The target is a thioredoxin domain-containing protein from a bony vertebrate, and the sequence shown may be just one domain of it.

Target sequence: MVGVKVIGNDSEFQPELTSAGSRLAVVKFTMAGCRPCVRISPAFNMLSNKYPHVVFLEVDVHVCQATAAANNISATPTFLFFRNKVRIDQYQGADASGLEEKIKQHFKKNYYCFHCLTLILLTKLT

The binder is a nanobody, starting from this sequence: QVQLQESGGGLEQPGGSLRLSCATSGVTGRIGEQGWYRQAPGKQRELVATFLSDGTTKYADFVEGRFTISRDNAKNTVYLQMNGLRPEDTAVYYCHAAIEDEDDWVDVLYWGQGTQVTVSS

Co-folded model of the target and the binder:
Amino acid sequence: MVGVKVIGNDSEFQPELTSAGSRLAVVKFTMAGCRPCVRISPAFNMLSNKYPHVVFLEVDVHVCQATAAANNISATPTFLFFRNKVRIDQYQGADASGLEEKIKQHFKKNYYCFHCLTLILLTKLT
Amino acid sequence: QVQLQESGGGLEQPGGSLRLSCATSGVTGRIGEQGWYRQAPGKQRELVATFLSDGTTKYADFVEGRFTISRDNAKNTVYLQMNGLRPEDTAVYYCHAAIEDEDDWVDVLYWGQGTQVTVSS
């Protein structure tokens, strides 16, 4: 799904991570009244369209208090990175370029490994 | 250093009232949100009420109009007026604040030490 999916309660978070599976999931932890969160929101939405194979989720720490506590969220915005339901990275703060570099890092890691296998096969066929 | 100091908890009878206050000191950034959470024994911490910097207030459904949050902006102090108290309101009540860091990079989440509210007949 393209776009940011808003998690409506604590019971929705784990099913969404399960649905993301082996895809990169980027989870923005946010809060009403958080100006840095508002500042990065347009960029987060734009990135969700730019990387349609990455799952983008939004979690409000008041609405999903148990989820925020379980993930040790102490500031907003905080971006957690998941793959196969495992937390693999974190980025904190309202900086769109830094956030995108993290996305590229984890997207390119998978792509690089896949491309290495593909390139080896193509070389052997020619 | 940001410090949150709660006061006003105590023992009360069903139907009674208490007024909690939380003074916030050491603030060097913009306060985006102040409010109250509670945690009963064996339960998860849950939102009670919040007061946003734009004046917007929000309440948990279980409040059912019994509690009112207010703020004295000059003192960076929030109050929770608790009326119509019930035994199920028994919990530790925590003051909460979200305050922008000096670079406006994040809102840092702060918690008070908690004040006990006990409602029993």

The site on the target takes in the loop from Met31 to Cys34, the helix bearing Arg35, Pro36 and Arg39, a patch around His62 and Gln65, and the stretches from Ser74 to Pro77 and Gln92 to Asp95. Both chains are numbered sequentially, without an antibody numbering scheme. All structures and outcomes here are computed predictions, untested by experiment.

Each mutant is built on the template, the best design so far, and compared with it. Edited residues are always the binder's.

With phenylalanine in place of Arg30 and isoleucine in place of Trp105, how well does the nanobody bind?

Prediction: Probably better than before, and both edits enter the template. In CDR1, Phe30 still lies against the target's Arg35 but no longer crowds it with a second positive charge, a plausible gain. In CDR3, Ile105 gives up tryptophan's contacts with the target's Gln92 and Asp95, while keeping the backbone hydrogen bond to Ala94.

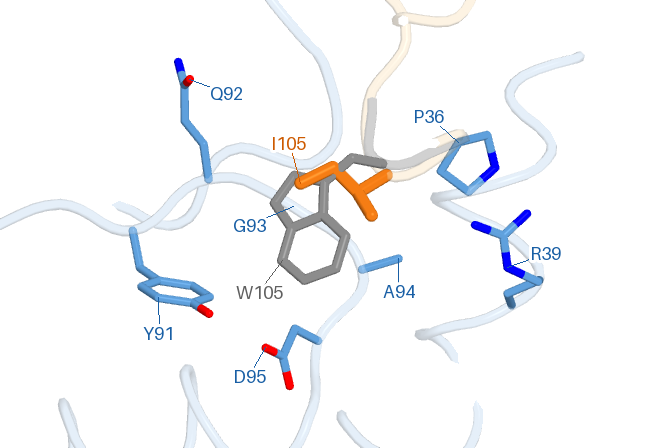
Isoleucine (orange, new) in place of Trp105 (gray, old), with target residues in blue, including Gln92, Gly93 and Ala94. The close-ups each come from a single predicted structure, whose polar contacts are dashed; only those that persist from model to model count as bonds in the text.

Is my colleague right that threonine in place of Ala98 and glycine in place of Asp107 weaken binding?

Prediction: Yes, the mutant binds less well. Both edits lie in CDR3. Thr98 meets the target's Met31 as alanine does. Gly107 keeps the backbone bond to the target's Thr76 but has no side chain to cover Met31 and Cys34, and may also loosen the loop.

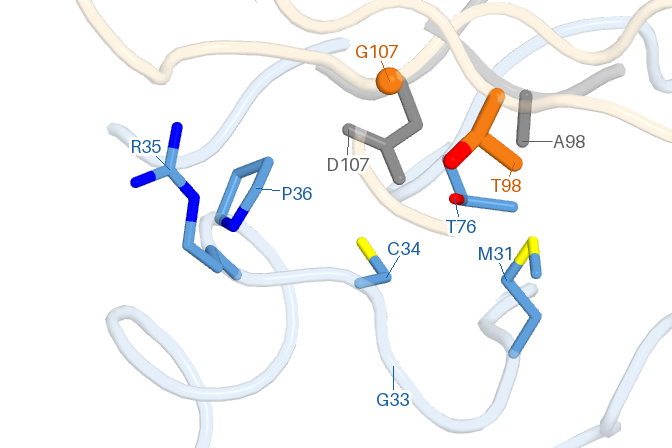
Glycine in place of Asp107 and threonine in place of Ala98, near the target's Met31, Cys34 and Thr76.

Do phenylalanine in place of Gly32 and glutamine in place of Glu100 compromise binding?

Prediction: Yes, severely. The mutant has no reliable modelled placement, so its contacts are unknown. In the template, Gly32 of CDR1 grazes the target's Gly33, and Glu100 of CDR3 forms a salt bridge with Arg35. Added bulk, lost charge or both could be responsible.

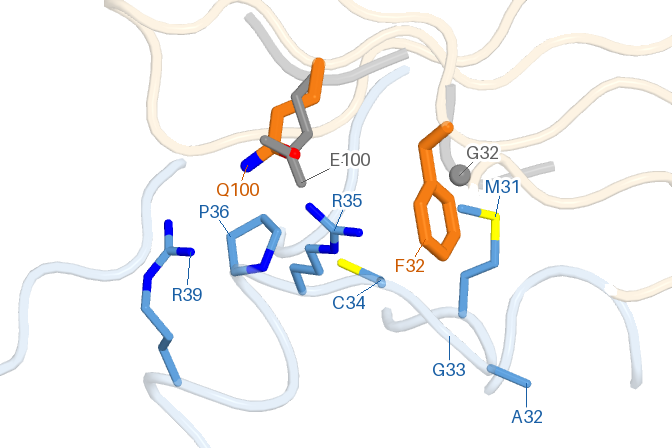
Phenylalanine in place of Gly32 and glutamine in place of Glu100, with the target's Gly33, Arg35 and Pro36.

How do arginine in place of Leu52 and isoleucine in place of Asp107 affect recognition of the target?

Prediction: Recognition suffers greatly. Position 52, in CDR2, only skims the target with either side chain. Ile107 keeps its backbone bond and trades the target's Met31 for Pro36. Elsewhere, the binder's Glu33 and Leu47 lose the target's His62, which suggests a disturbance beyond the edited positions.

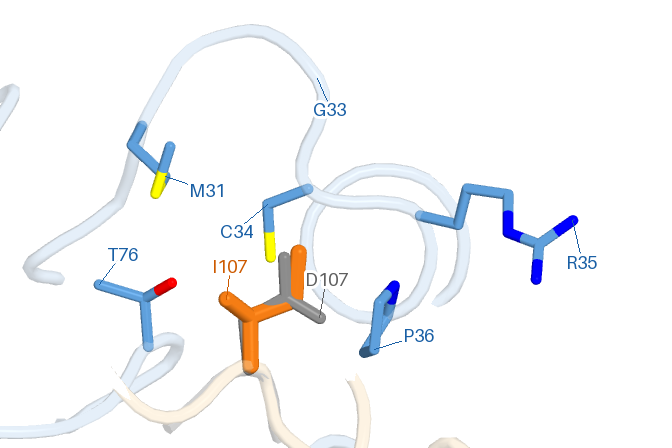
Isoleucine in place of Asp107, beside the target's Cys34, Pro36 and Thr76.

How well does a mutant with proline in place of Val106 and asparagine in place of Asp107 bind?

Prediction: Probably far less well. Val106, in CDR3, nestles against the target's Ala75, Thr76 and Gln92, whereas proline makes only glancing contact. Asn107 adds a hydrogen bond to Thr76, but the loop's backbone bonds to the target's Arg39 and Ala94 disappear. Proline's rigid ring may bend the loop out of position.

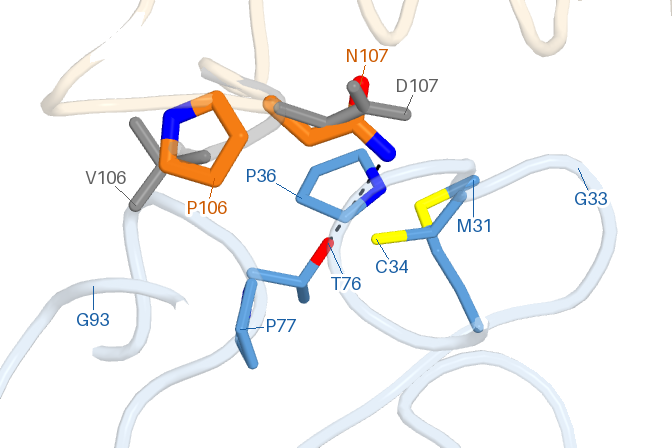
Proline in place of Val106 and asparagine in place of Asp107, near the target's Pro36, Thr76 and Pro77.

My colleague thinks tyrosine in place of Phe30 and leucine in place of Gly32 make a poorer binder. Is that true?

Prediction: Yes, a much poorer one. Tyr30 preserves the contact with the target's Arg35, and Leu32 presses on its Met31 and Gly33. Yet other contacts go, including the binder's backbone bond from Ile105 to the target's Ala94. A side chain at 32 may push the partners out of alignment.

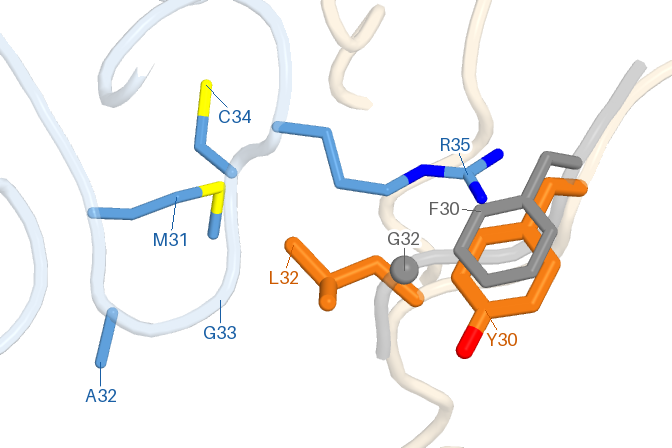
Leucine in place of Gly32 and tyrosine in place of Phe30, by the target's Met31, Gly33 and Arg35.

Tell me if tyrosine in place of Val106 and leucine in place of Val108 compromise binding.

Prediction: Yes, binding is compromised. Tyr106 reaches the target's Gly93 but leaves Thr76, perhaps because the ring is too large for valine's niche. Position 108, also in CDR3, stays on the fringe of the target's Ser74 and Ala75.

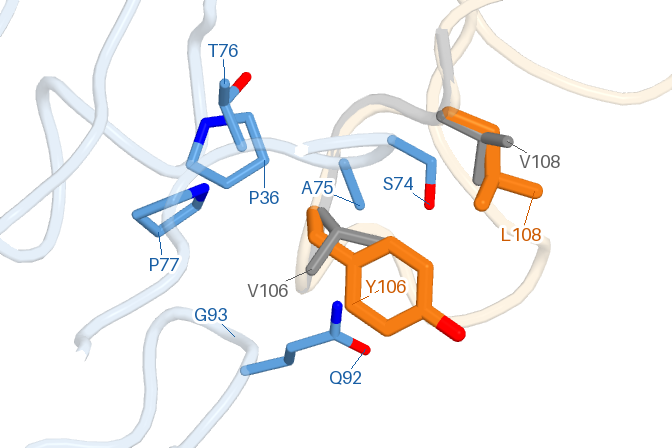
Tyrosine in place of Val106 and leucine in place of Val108, along the target's Ser74, Ala75, Thr76 and Gln92.

Could you help me understand the effect of threonine in place of Phe30 and leucine in place of Asp107?

Prediction: Recognition suffers. Thr30 gains a hydrogen bond to the target's Arg35, and Leu107 reproduces aspartate's contacts. The loss of an aromatic face against arginine may matter, as may lapsed contacts with the target's Gln65 and Gly93.

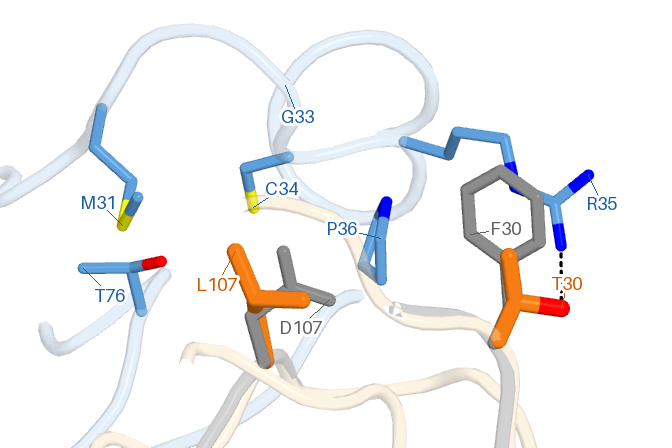
Leucine in place of Asp107 and threonine in place of Phe30, with the target's Met31, Cys34 and Arg35.

Given arginine in place of Ala98 and threonine in place of Ile105, how well does the nanobody bind?

Prediction: Probably less well. Arg98 gains a hydrogen bond to the backbone of the target's Gly33, but the binder's Glu33 loses hold of Met31 and His62, possibly displaced by the long side chain. Thr105 sits loosely, without the backbone bond to the target's Ala94.

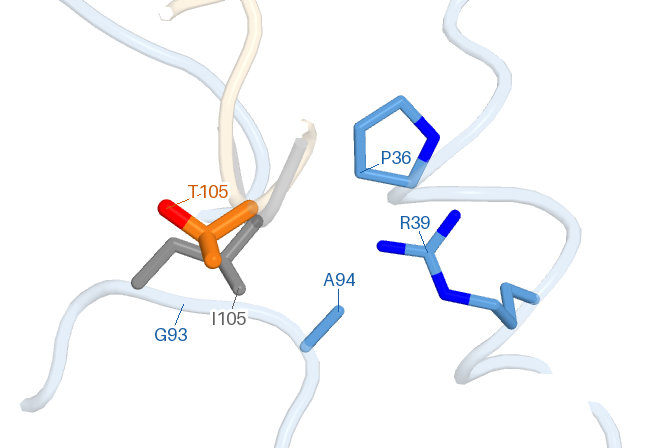
Threonine in place of Ile105, near the target's Arg39, Gly93 and Ala94.

Do lysine in place of His96 and arginine in place of Glu100 weaken binding, as my colleague believes?

Prediction: Yes, greatly. Position 96, at the base of CDR3, remains marginal to the target's Met31 and His62. Arg100 bonds to the backbone of the target's Gly33, but replaces the salt bridge to Arg35 with a close pairing of positive charges. Repulsion is a likely contributor, and the binder's Phe30 loses Arg35 too.

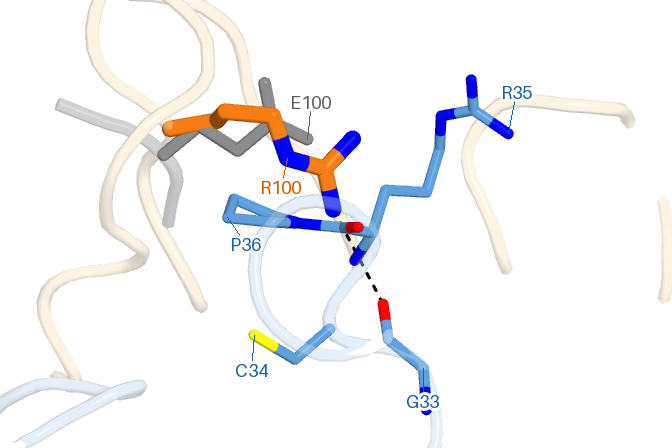
Arginine in place of Glu100, beside the target's Gly33, Arg35 and Pro36.

Is binding compromised by serine in place of Gly29 and valine in place of Glu33?

Prediction: No, it strengthens, and both CDR1 edits join the template. Position 29 has no lasting contact either way. Val33 gives up glutamate's hydrogen bond to the target's His62 and rests on Met31 and Gly33. A small nonpolar group may suit the methionine better than a charge does.

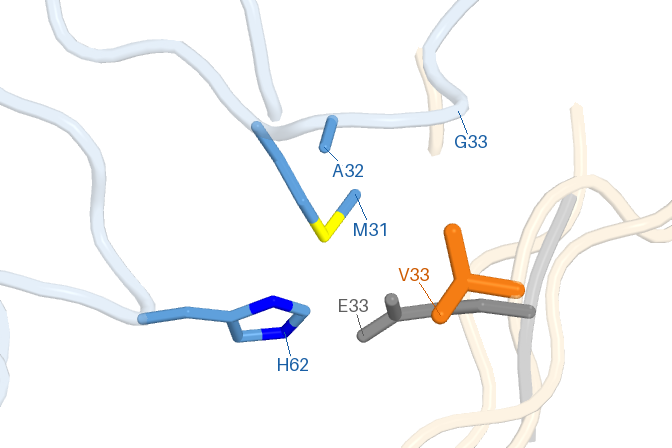
Valine in place of Glu33, among the target's Met31, Gly33 and His62.

What happens to recognition with glutamate in place of Phe30 and aspartate in place of His96?

Prediction: It suffers badly. Glu30 exchanges the ring's packing for a salt bridge with the target's Arg35, which the binder's Glu100 already engages in the template. Asp96 only brushes the target's His62. Burying extra acids may cost more than the new bridge returns.

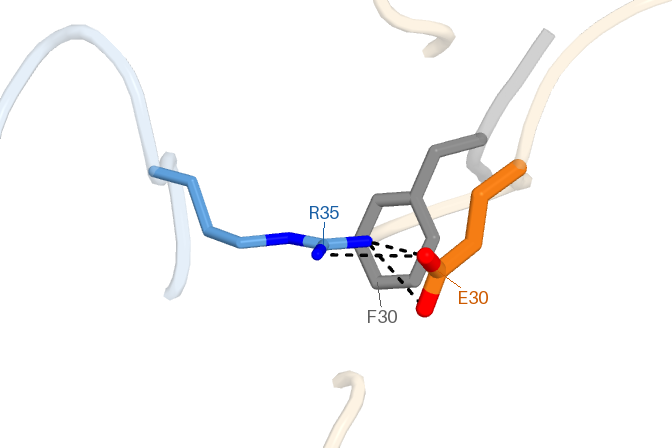
Glutamate in place of Phe30, facing the target's Arg35.

How well does the nanobody bind with tyrosine in place of Phe30 and glutamate in place of Asp107?

Prediction: Probably less well. Tyr30 stays on the target's Arg35, while Glu107 keeps Cys34 and Thr76 and adds Met31 and Pro36. These contacts do not explain the decline.

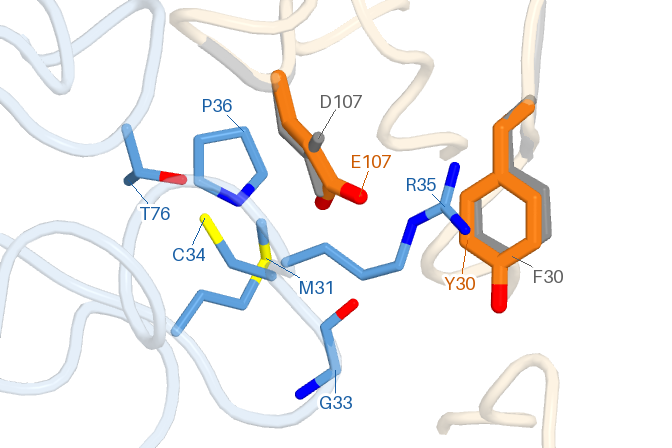
Glutamate in place of Asp107 and tyrosine in place of Phe30, near the target's Cys34, Arg35 and Pro36.

My colleague expects poorer binding with glutamine in place of Ile105 and isoleucine in place of Leu109. What is your opinion?

Prediction: The mutant binds more strongly, and becomes the template. Gln105 stops packing on the target's Gly93 but supplements the backbone bond to Ala94 with one from its side chain. Ile109, late in CDR3, keeps the target's Met31 and Ser74 and adds Ala75. Either gain could offset the lost hydrogen bond from framework Tyr37 to the target's His62.

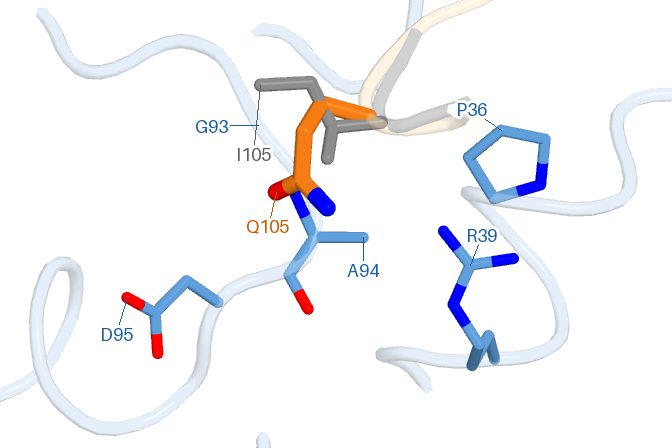
Glutamine in place of Ile105, next to the target's Gly93, Ala94 and Asp95.

Tell me whether glutamate in place of Phe30 and tyrosine in place of Gly32 compromise binding.

Prediction: Yes, heavily. Glu30 again bridges to the target's Arg35, and Tyr32 spreads over its Gly33, Cys34 and Arg35. However, the binder's Val33 leaves the target's Met31, and framework Leu47 loses its backbone bond to Gln65. Despite new contacts elsewhere, this fits the idea that bulk at 32 shifts the binder.

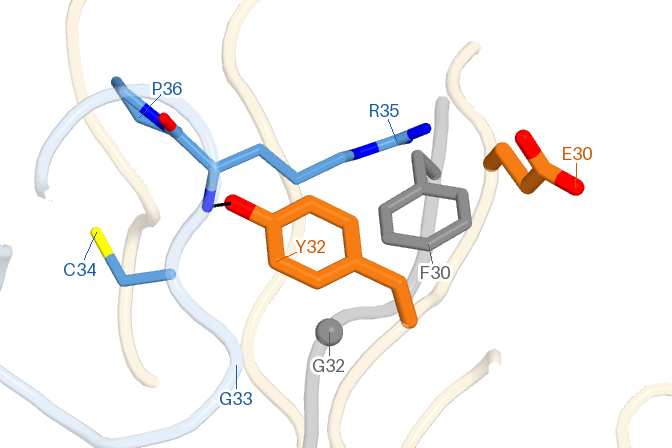
Tyrosine in place of Gly32 and glutamate in place of Phe30, by the target's Gly33, Cys34 and Arg35.

I wonder how glutamate in place of Thr50 and leucine in place of Val106 affect recognition.

Prediction: Recognition suffers. In CDR2, Glu50 turns a faint contact with the target's His62 into a hydrogen bond. Leu106 reaches the target's Pro77 and Gly93 but, like tyrosine, leaves Thr76, and the binder's Val33 loses Met31. Valine's compact shape may simply fit better at 106.

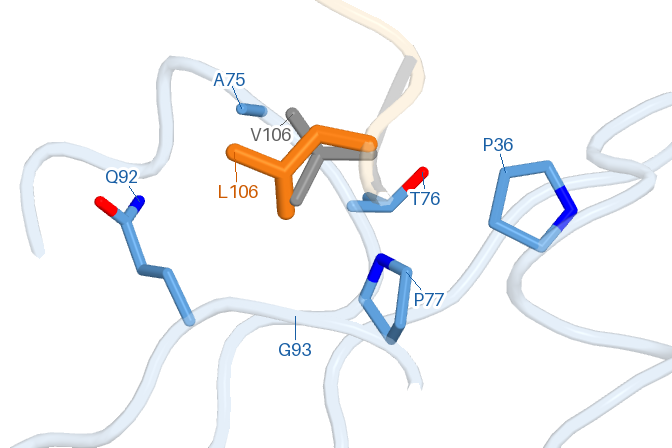
Leucine in place of Val106, among the target's Ala75, Thr76, Pro77 and Gln92.

After putting phenylalanine in place of Val33 and serine in place of Asp107, how well does the nanobody bind?

Prediction: Probably less well. Ser107 retains aspartate's contacts with the target's Cys34 and Thr76. Phe33 touches the target's His62, as valine does in this template, but not Met31, so the ring may be too big to sit between them.

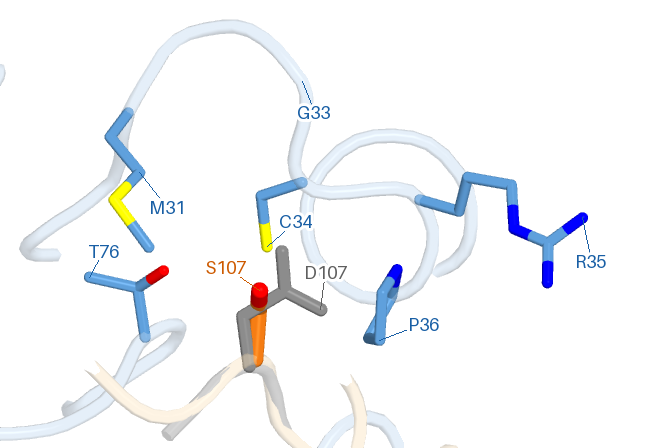
Serine in place of Asp107, near the target's Cys34 and Thr76.

Is it true, as my colleague thinks, that isoleucine in place of Asp107 and valine in place of Ile109 weaken binding?

Prediction: No, binding is comparable, and the template stays. Ile107 adds the target's Met31 and Pro36, while the shorter Val109 loses Met31 and Ala75, so the edits may cancel. Both backbone bonds survive. This hints that Arg52 is the larger problem in the earlier Ile107 mutant, though the templates differ.

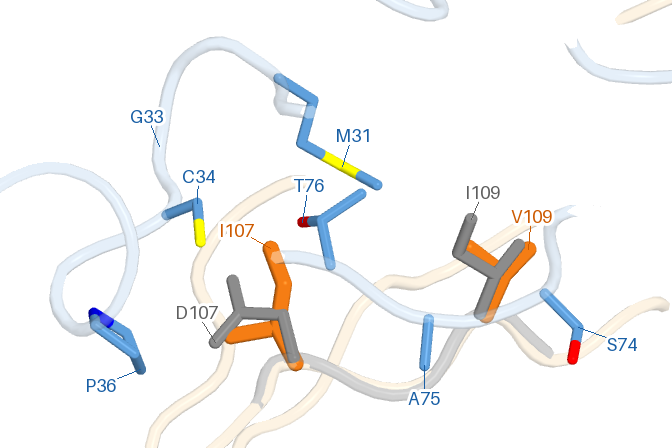
Isoleucine in place of Asp107 and valine in place of Ile109, with the target's Met31, Cys34, Ser74 and Thr76.

The best design overall carries Ser29, Phe30, Val33, Gln105 and Ile109. It is predicted to bind far better than the starting nanobody, with a confidently modelled interface.

Final sequence: QVQLQESGGGLEQPGGSLRLSCATSGVTSFIGVQGWYRQAPGKQRELVATFLSDGTTKYADFVEGRFTISRDNAKNTVYLQMNGLRPEDTAVYYCHAAIEDEDDQVDVIYWGQGTQVTVSS

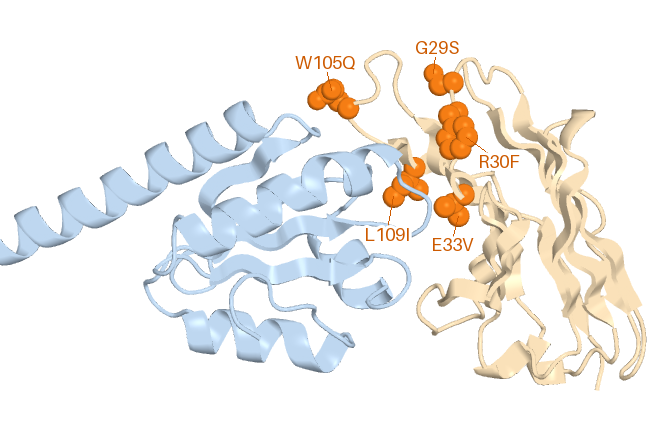
The final complex, with the target pale blue, the binder pale orange and side chains that differ from the start as orange spheres.

What does this target want from a binder? Because edits come in pairs, individual preferences are inferences. The predictions favor a CDR3 whose backbone bonds from positions 104, 105, 107 and 109 to the target's Arg39, Ala94, Thr76 and Ser74. Along it, they favor glutamine at 105, compact valine at 106, aspartate or possibly isoleucine at 107, and isoleucine at 109. The target's Arg35 is best met by the binder's Glu100 and Phe30, and its Met31 by the small, nonpolar Val33 and Ala98. Framework Tyr37 and Leu47 cover the target's Gln65 and His62.

The predictions argue against positive charge near the target's Arg35, and against bulk at binder position 32, an acid at 30, and proline or larger side chains at 106. An added hydrogen bond or salt bridge is no guarantee of better predicted binding, especially when existing contacts give way.